# Designing a minibinder against GrdX

The target is the GrdX protein of Tepidibacter formicigenes, or possibly one domain of it. Its binding site combines a largely hydrophobic helical face with neighbouring loops and strands.

Target sequence: MSGQNSGINREGITLGYDFSIFLLDLYRKFKKITTIMRGKVILMKIITNNPLIRQELKDKFTIEYINCDYMGILIKCRDYIHKNYKLLTHPLSGSVKPNETPYKSIALGEGDSLDVEALMLIEKSIDTANKFNNNFKTPNWNEKILKDFQIIDYDLLNNAIQNVNFVR

Starting binder, a 72-residue miniprotein with four helices: SETPDERAIRGFLELVRKLGGKALSAYFEVAEILEIEDPAEQRRRLRAAGAKYRRIFKDDEEREIRRFIRDN

Modelled complex:
Amino acid sequence: MSGQNSGINREGITLGYDFSIFLLDLYRKFKKITTIMRGKVILMKIITNNPLIRQELKDKFTIEYINCDYMGILIKCRDYIHKNYKLLTHPLSGSVKPNETPYKSIALGEGDSLDVEALMLIEKSIDTANKFNNNFKTPNWNEKILKDFQIIDYDLLNNAIQNVNFVR
Amino acid sequence: SETPDERAIRGFLELVRKLGGKALSAYFEVAEILEIEDPAEQRRRLRAAGAKYRRIFKDDEEREIRRFIRDN
Repeated sequence: MSGQNSGINREGITLGYDFSIFLLDLYRKFKKITTIMRGKVILMKIITNNPLIRQELKDKFTIEYINCDYMGILIKCRDYIHKNYKLLTHPLSGSVKPNETPYKSIALGEGDSLDVEALMLIEKSIDTANKFNNNFKTPNWNEKILKDFQIIDYDLLNNAIQNVNFVR
Repeated sequence: SETPDERAIRGFLELVRKLGGKALSAYFEVAEILEIEDPAEQRRRLRAAGAKYRRIFKDDEEREIRRFIRDN
């Protein structure tokens, strides 16, 4: 009477760990913990059109890279605020005008309700950026200057997130 | 003294600091896959994510995550 021939061990094929099971276990545990955390700690996400941010911070933070212009990042930020994300960094940099730089990076945190102050701030930021774009065009910068703007954007973001009470 | 929930949160934050964005990227990607209504497509995407993150996580990182899951 033959035993079960499920095939794998008898054909020399070893049953391997399915890594998708590991990912599901990770998801379930993180979801449980993040549900507990909702009133205590903010999970940070960075939205950016700056490839330097994606390259340098992808191993430290959750990065959403978006191939869009400066205004596109502001609009995406507004969409996230309507999804109850908290605005962790100012949408406009005080030291770089919106029409001069093509790059924008914004840190957001998960939240449980609409942050009205963040919504007012992003709407004012969009209005400000529109006024600059209506009065001035972003220069057609060469590659060296574009990389300088990427570095400036990186430095501004990195400095802003150092003071965010997100990870202890 | 620290409650079990506080210990789990502290361990979670420490794990996220060590592994950076790749642990959270895996979490968010699985969350999106689980929203897929077609079961066959969901299975295909989950297998693809498994193969992807198998290449991204080092063996010691996987062991650390498994230890965290077991202990919390």

Every structure and binding effect described here is a computed prediction, plausible but unmeasured. Each design makes one or more replacements in the baseline, the best binder so far, and is compared with it.

## The target's helical face

Problem: What does Ile65→Tyr do in binder helix 4?

Solution: It is predicted to be harmful, so the baseline stands. Ile65 rests against target Phe22 and Leu26, whereas the tyrosine design cannot be placed reliably. A larger ring with a polar tip may fit this hydrophobic spot poorly.

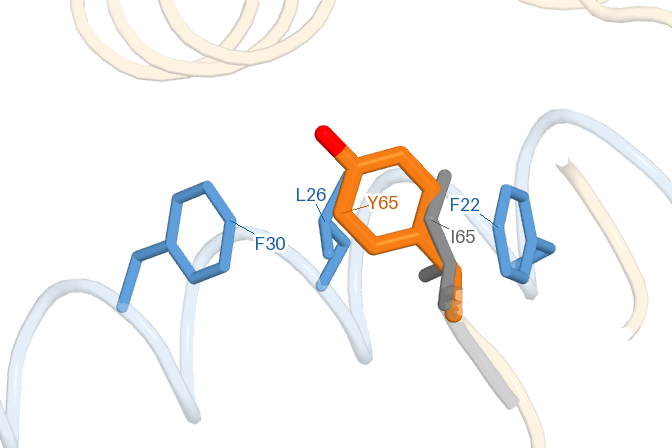
Ile65→Tyr beside target Phe22, Leu26 and Phe30, with the old side chain gray, the new one orange and the target's residues blue. Here and below, any dashes link polar atoms that lie close in one sampled model; the text follows the consensus of the predictions, so the two can differ.

Problem: How does Phe12→Met fare in binder helix 1?

Solution: The replacement is predicted to stabilize the complex and joins the baseline. Phenylalanine touches target Phe30, Ile33, Met37 and Leu43; methionine touches Phe30, Ile33 and Thr34. Binder Phe68 also reaches target Phe30. A flexible hydrophobic chain probably lets the surfaces settle together better than a rigid ring does.

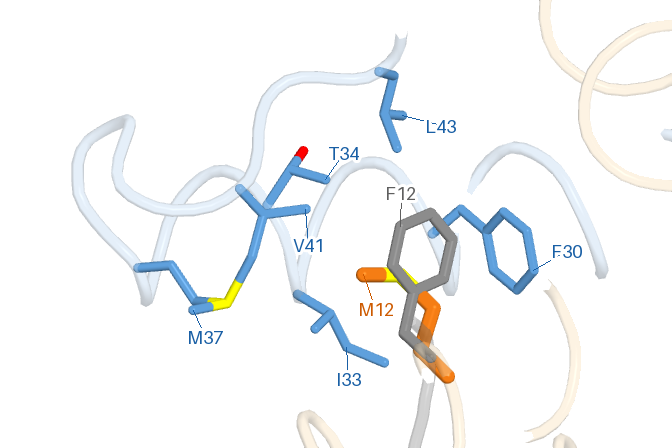
Phe12→Met among target Phe30, Ile33, Thr34, Met37 and Leu43.

Problem: What follows from Tyr27→Met in binder helix 2?

Solution: This design is predicted to destabilize the complex severely and is dropped. The binder's tyrosine lies against target Tyr27, Phe30, Lys31 and Leu43 and hydrogen-bonds to Glu110. With methionine, no dependable binding arrangement emerges, perhaps because both the broad ring and its hydroxyl are gone.

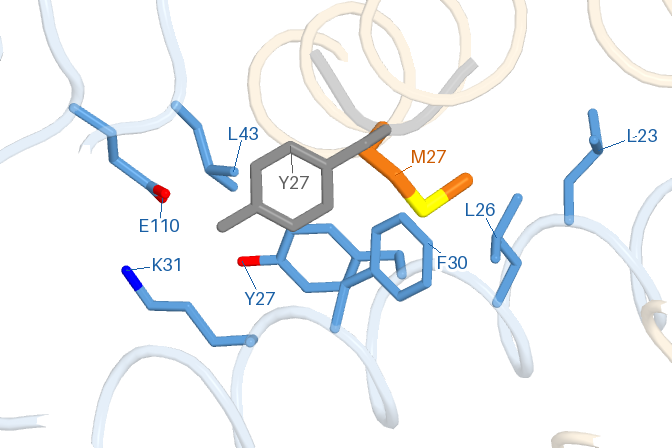
Tyr27→Met, overlaid on the baseline's pose, near target Tyr27, Phe30, Lys31, Leu43 and Glu110.

Problem: What is the effect of Gly21→Ala in binder helix 2?

Solution: It is predicted to be harmless but no real gain, and glycine stays. Gly21 only grazes the target stretch from Lys58 to Thr62. Alanine's methyl group meets target Phe61, a contact that apparently adds little.

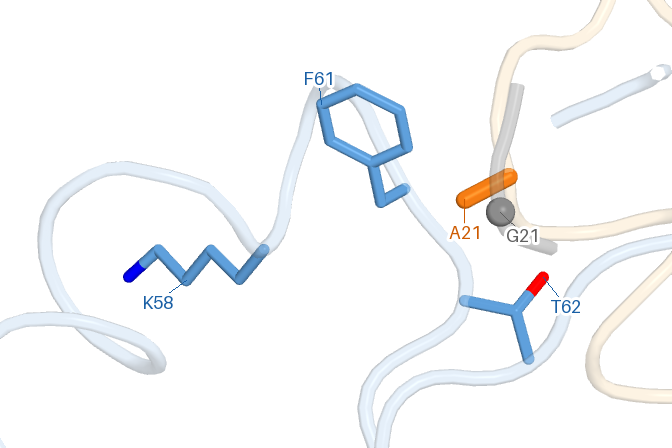
Gly21→Ala next to target Lys58, Phe61 and Thr62.

Problem: How does Met12→Gln compare with the baseline?

Solution: Glutamine is predicted to be very harmful, so methionine remains. Met12 nestles against target Phe30, Ile33 and Thr34, but the new design has no trustworthy pose. The side chains are similar in length, which suggests that the trouble is burying a polar amide in an oily patch.

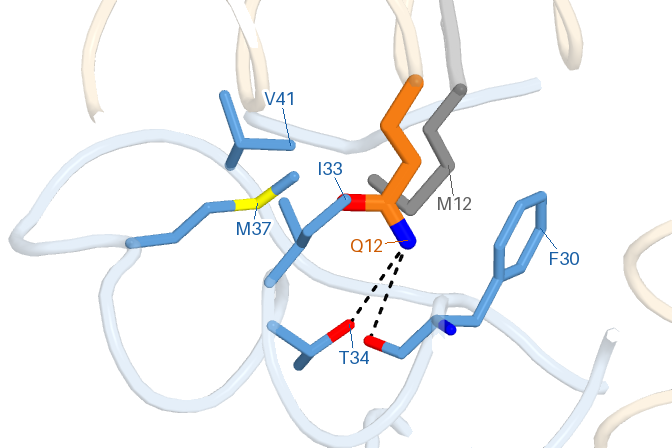
Met12→Gln facing target Phe30, Ile33 and Thr34.

## Around the edges of the helical face

Problem: What happens with Ile9→Ala + Ala23→Ile + Ala31→Lys, across binder helices 1 and 2?

Solution: Together they are predicted to stabilize the complex, and all three are kept. Ala9 gives up target Ile33 but retains Met37. Ile23 adds target Leu26 to its contact with Phe30. Binder Lys31 still touches target Tyr27, reaches Tyr85 and forms a salt bridge with Glu110, despite the like charge of target Lys31 nearby. Extra packing and charge pairing are both plausible contributors, but no single replacement can take the credit.

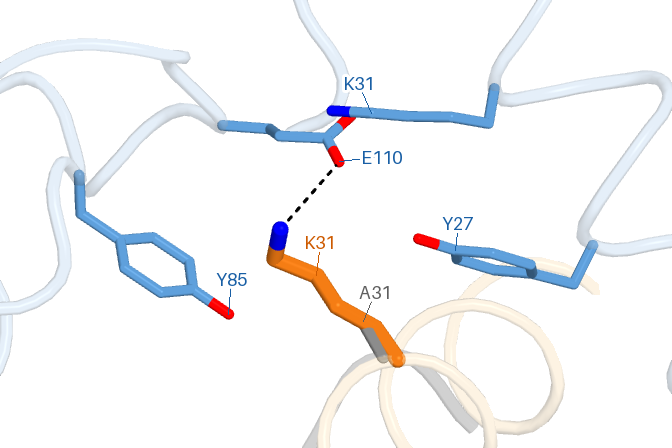
Ala31→Lys with target Tyr27, Lys31, Tyr85 and Glu110.

Problem: What does Arg54→Lys do in binder helix 3?

Solution: The swap is predicted to be essentially neutral, and the baseline keeps arginine. Both side chains are long and positively charged, and both lean on target Phe19, so they probably do the same job.

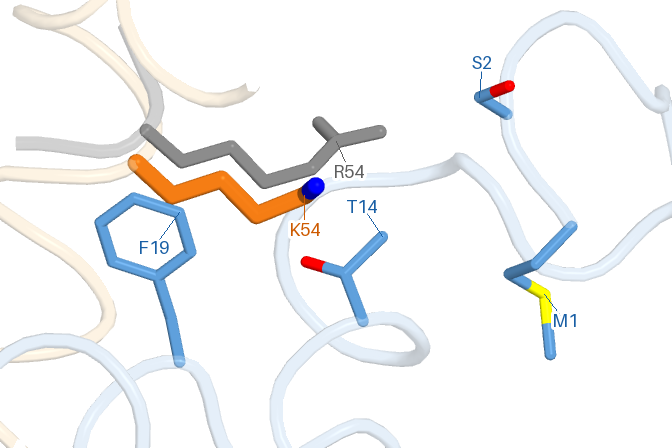
Arg54→Lys near target Thr14 and Phe19.

Problem: How does Ala9→Ile + Met12→Phe + Ser25→Gln fare in binder helices 1 and 2?

Solution: The combination is predicted to be harmful and is set aside. Ile9 adds target Ile36, Phe12 trades target Thr34 for Met37, and Gln25 touches target Thr62 without the backbone hydrogen bond seen with serine. The result agrees with the earlier preference for Met12, though any of the three could be responsible.

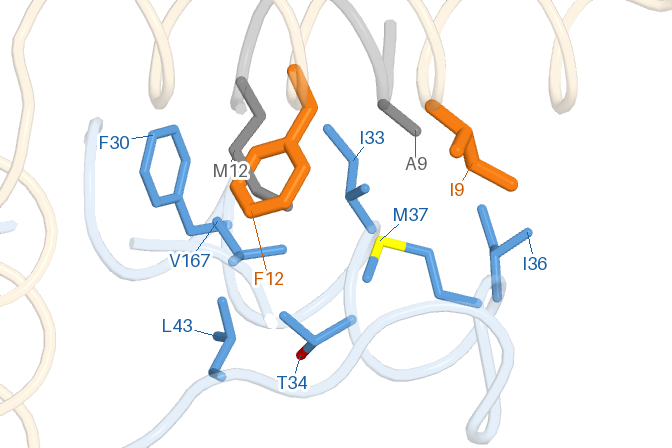
Met12→Phe + Ala9→Ile against target Phe30, Ile33, Thr34, Ile36 and Met37.

## Binder helix 2 and the target's strands

Problem: What comes of Leu24→Gln?

Solution: Predicted to be helpful, this design becomes the baseline. Leucine simply packs against target Leu43. Glutamine keeps that contact and hydrogen-bonds to the backbone of target Met44 and Lys60. An amide can both donate and accept hydrogen bonds, which likely suits these backbone groups as a hydrocarbon cannot.

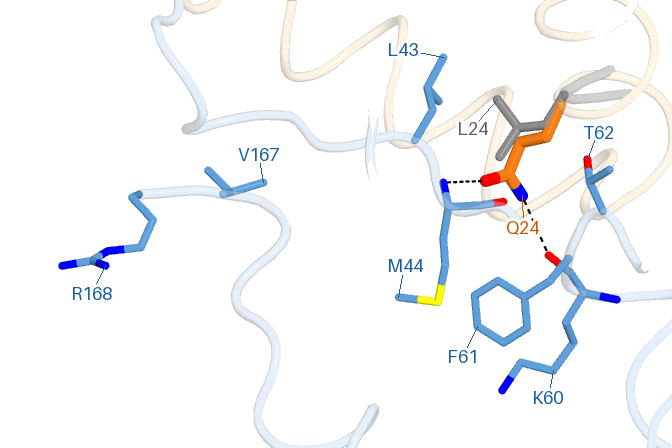
Leu24→Gln beside target Leu43, Met44 and Lys60.

Problem: What comes of Phe28→Gln, one helical turn along?

Solution: It is predicted to destabilize the complex greatly, so Phe28 stays. The ring covers target Leu43, Met44, Lys45 and Tyr85, while glutamine merely brushes Glu110. Binder Gln24 also loses its hydrogen bond to target Met44. The ring seems to support its neighbours as well as supplying its own packing.

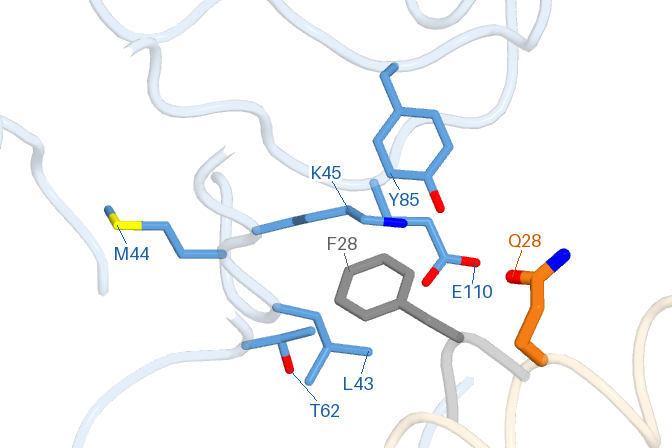
Phe28→Gln near target Leu43, Met44, Lys45, Tyr85 and Glu110.

Problem: What is the effect of Glu32→Phe, another turn along?

Solution: Phenylalanine is predicted to be very harmful and is not adopted. Glu32 forms a salt bridge with target Lys45 and a hydrogen bond with Tyr85. The ring can make neither and finds no lasting contact in exchange, which probably explains the loss.

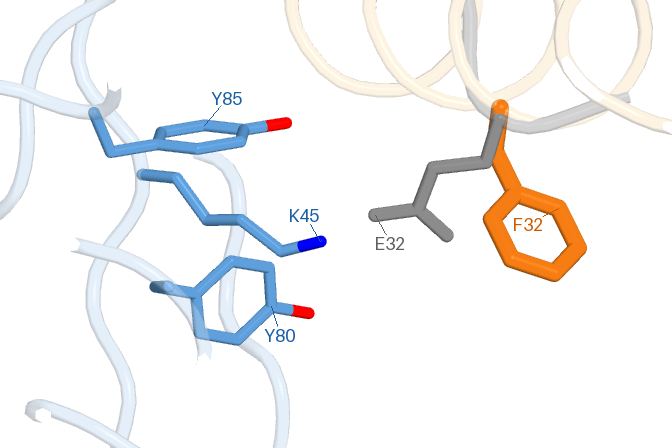
Glu32→Phe near target Lys45, Tyr80 and Tyr85.

Problem: What is the effect of Glu32→Asp?

Solution: Aspartate is predicted to stabilize the complex and is carried forward. It keeps the salt bridge to target Lys45 and the hydrogen bond to Tyr85, while binder Phe28 gains target Gly109 and some hydrogen bonds elsewhere disappear. The shorter acid may lose less freedom on binding, but the contacts alone do not explain the gain.

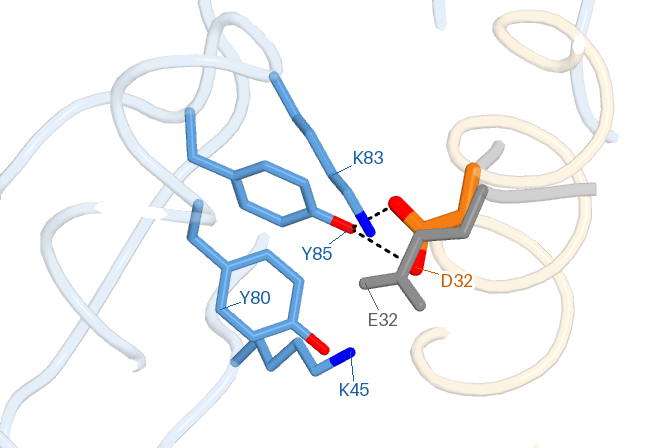
Glu32→Asp with target Lys45, Tyr80, Lys83 and Tyr85.

## The target's loops and the adjoining helix

Problem: How does Leu13→Ala fare in binder helix 1?

Solution: The replacement is predicted to be helpful and enters the baseline. Leucine touches target Val41, whereas alanine touches Val167. Binder Met12 shifts from target Thr34 and Val41 to Ile42, which binder Val16 now reaches too. Removing bulk may let helix 1 sit more comfortably against this loop.

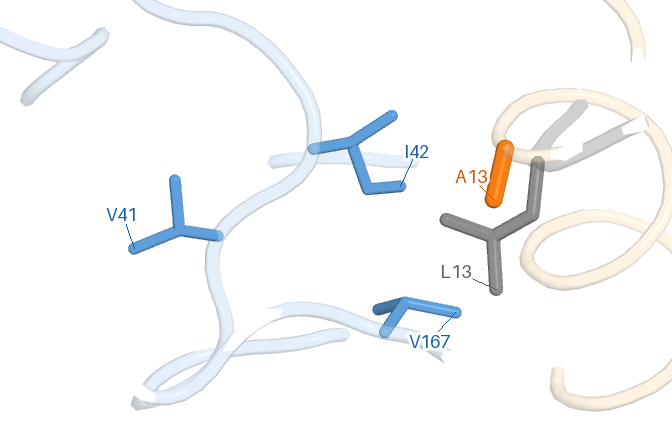
Leu13→Ala beside target Val41, Ile42 and Val167.

Problem: What happens with Tyr27→Trp + Val30→Ile + Glu62→Phe, in binder helices 2 and 4?

Solution: This set is predicted to destabilize the complex, and the baseline holds. Trp27 keeps tyrosine's packing partners but hydrogen-bonds to the backbone of target Tyr27 instead of to Glu110. Ile30 touches target Leu23 and Tyr27, as valine does. Phe62 adds target Ile13 and Tyr17 to Phe19 and Phe22. Meanwhile, binder Gln24 and Phe28 lose target Thr62. The added bulk may disturb helix 2, though the individual effects cannot be separated.

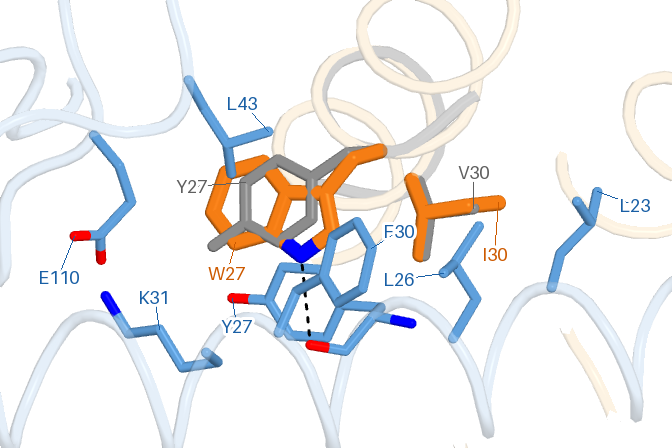
Tyr27→Trp + Val30→Ile against target Leu23, Tyr27, Phe30, Lys31 and Glu110.

Problem: What happens with Ala13→Ser + Tyr27→Val + Arg54→Leu, in binder helices 1, 2 and 3?

Solution: The trio is predicted to be very harmful and is discarded. Ser13 adds a hydrogen bond to the backbone of target Val167, and Leu54 still rests on target Phe19. Val27 picks up target Leu26 but loses Lys31 and Glu110, including the hydrogen bond. Given the methionine result at position 27, losing tyrosine is the likeliest cause, although this design does not isolate it.

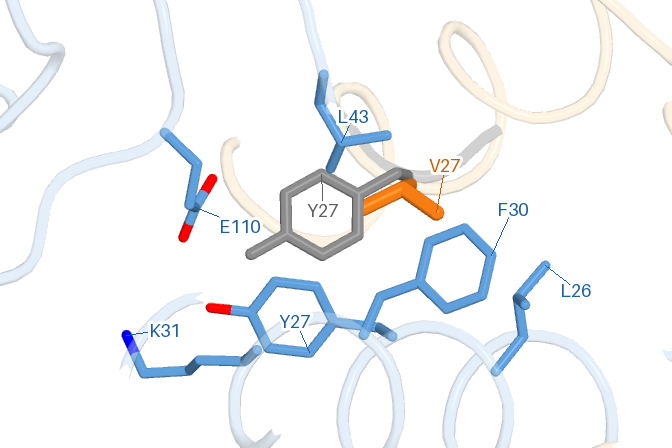
Tyr27→Val among target Leu26, Tyr27, Phe30, Lys31, Leu43 and Glu110.

Problem: What does Gln24→Leu do in the present baseline?

Solution: Restoring leucine is predicted to destabilize the complex sharply, so glutamine stays. Packing against target Leu43 takes the place of the Thr62 contact and the hydrogen bonds to the Met44 and Lys60 backbone. Binder Met12 and Val16 also lose target Ile42. Both directions of this swap thus point to the value of the amide.

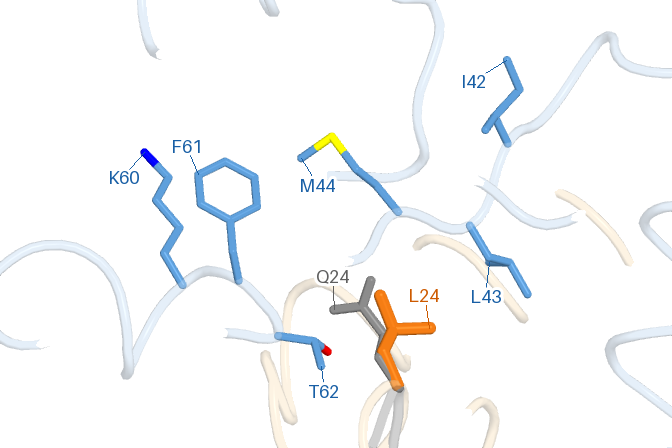
Gln24→Leu near target Leu43, Met44, Lys60 and Thr62.

## The whole interface

The best design carries Ile9→Ala + Phe12→Met + Leu13→Ala + Ala23→Ile + Leu24→Gln + Ala31→Lys + Glu32→Asp. Its interface is modelled with confidence, and it is predicted to form a far more stable complex than the starting binder.

Its sequence: SETPDERAARGMAELVRKLGGKIQSAYFEVKDILEIEDPAEQRRRLRAAGAKYRRIFKDDEEREIRRFIRDN

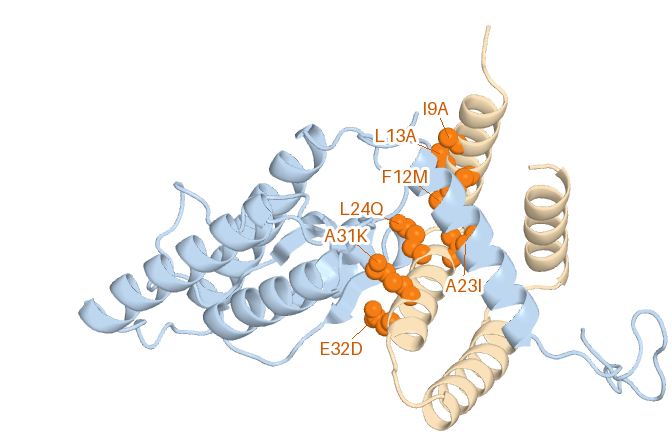
The whole final complex, with the target pale blue, the binder pale orange and the side chains that differ from the start as orange spheres.

The predictions favor a binder whose helix 2 bridges the target's helical face and strands. It carries an amide at position 24 for the backbone of target Met44 and Lys60, tyrosine at 27 for target Phe30 and Glu110, and phenylalanine at 28 over target Leu43 and Tyr85. Position 32 does best with a short acid near target Lys45 and Tyr85, although only the Tyr85 hydrogen bond persists in the best design. Binder Ala9, Ile23 and Lys31 are supported only as a group.

In binder helix 1, the predictions favor flexible, hydrophobic methionine at 12 and small alanine at 13. In helix 4, they prefer isoleucine to tyrosine at 65, against target Phe22. They argue against glutamine at 12 or 28, hydrophobic replacements at 24 or 32, and giving up the binder's Tyr27. Above all, they favor matching each side chain to its surroundings over adding bulk or contacts for their own sake.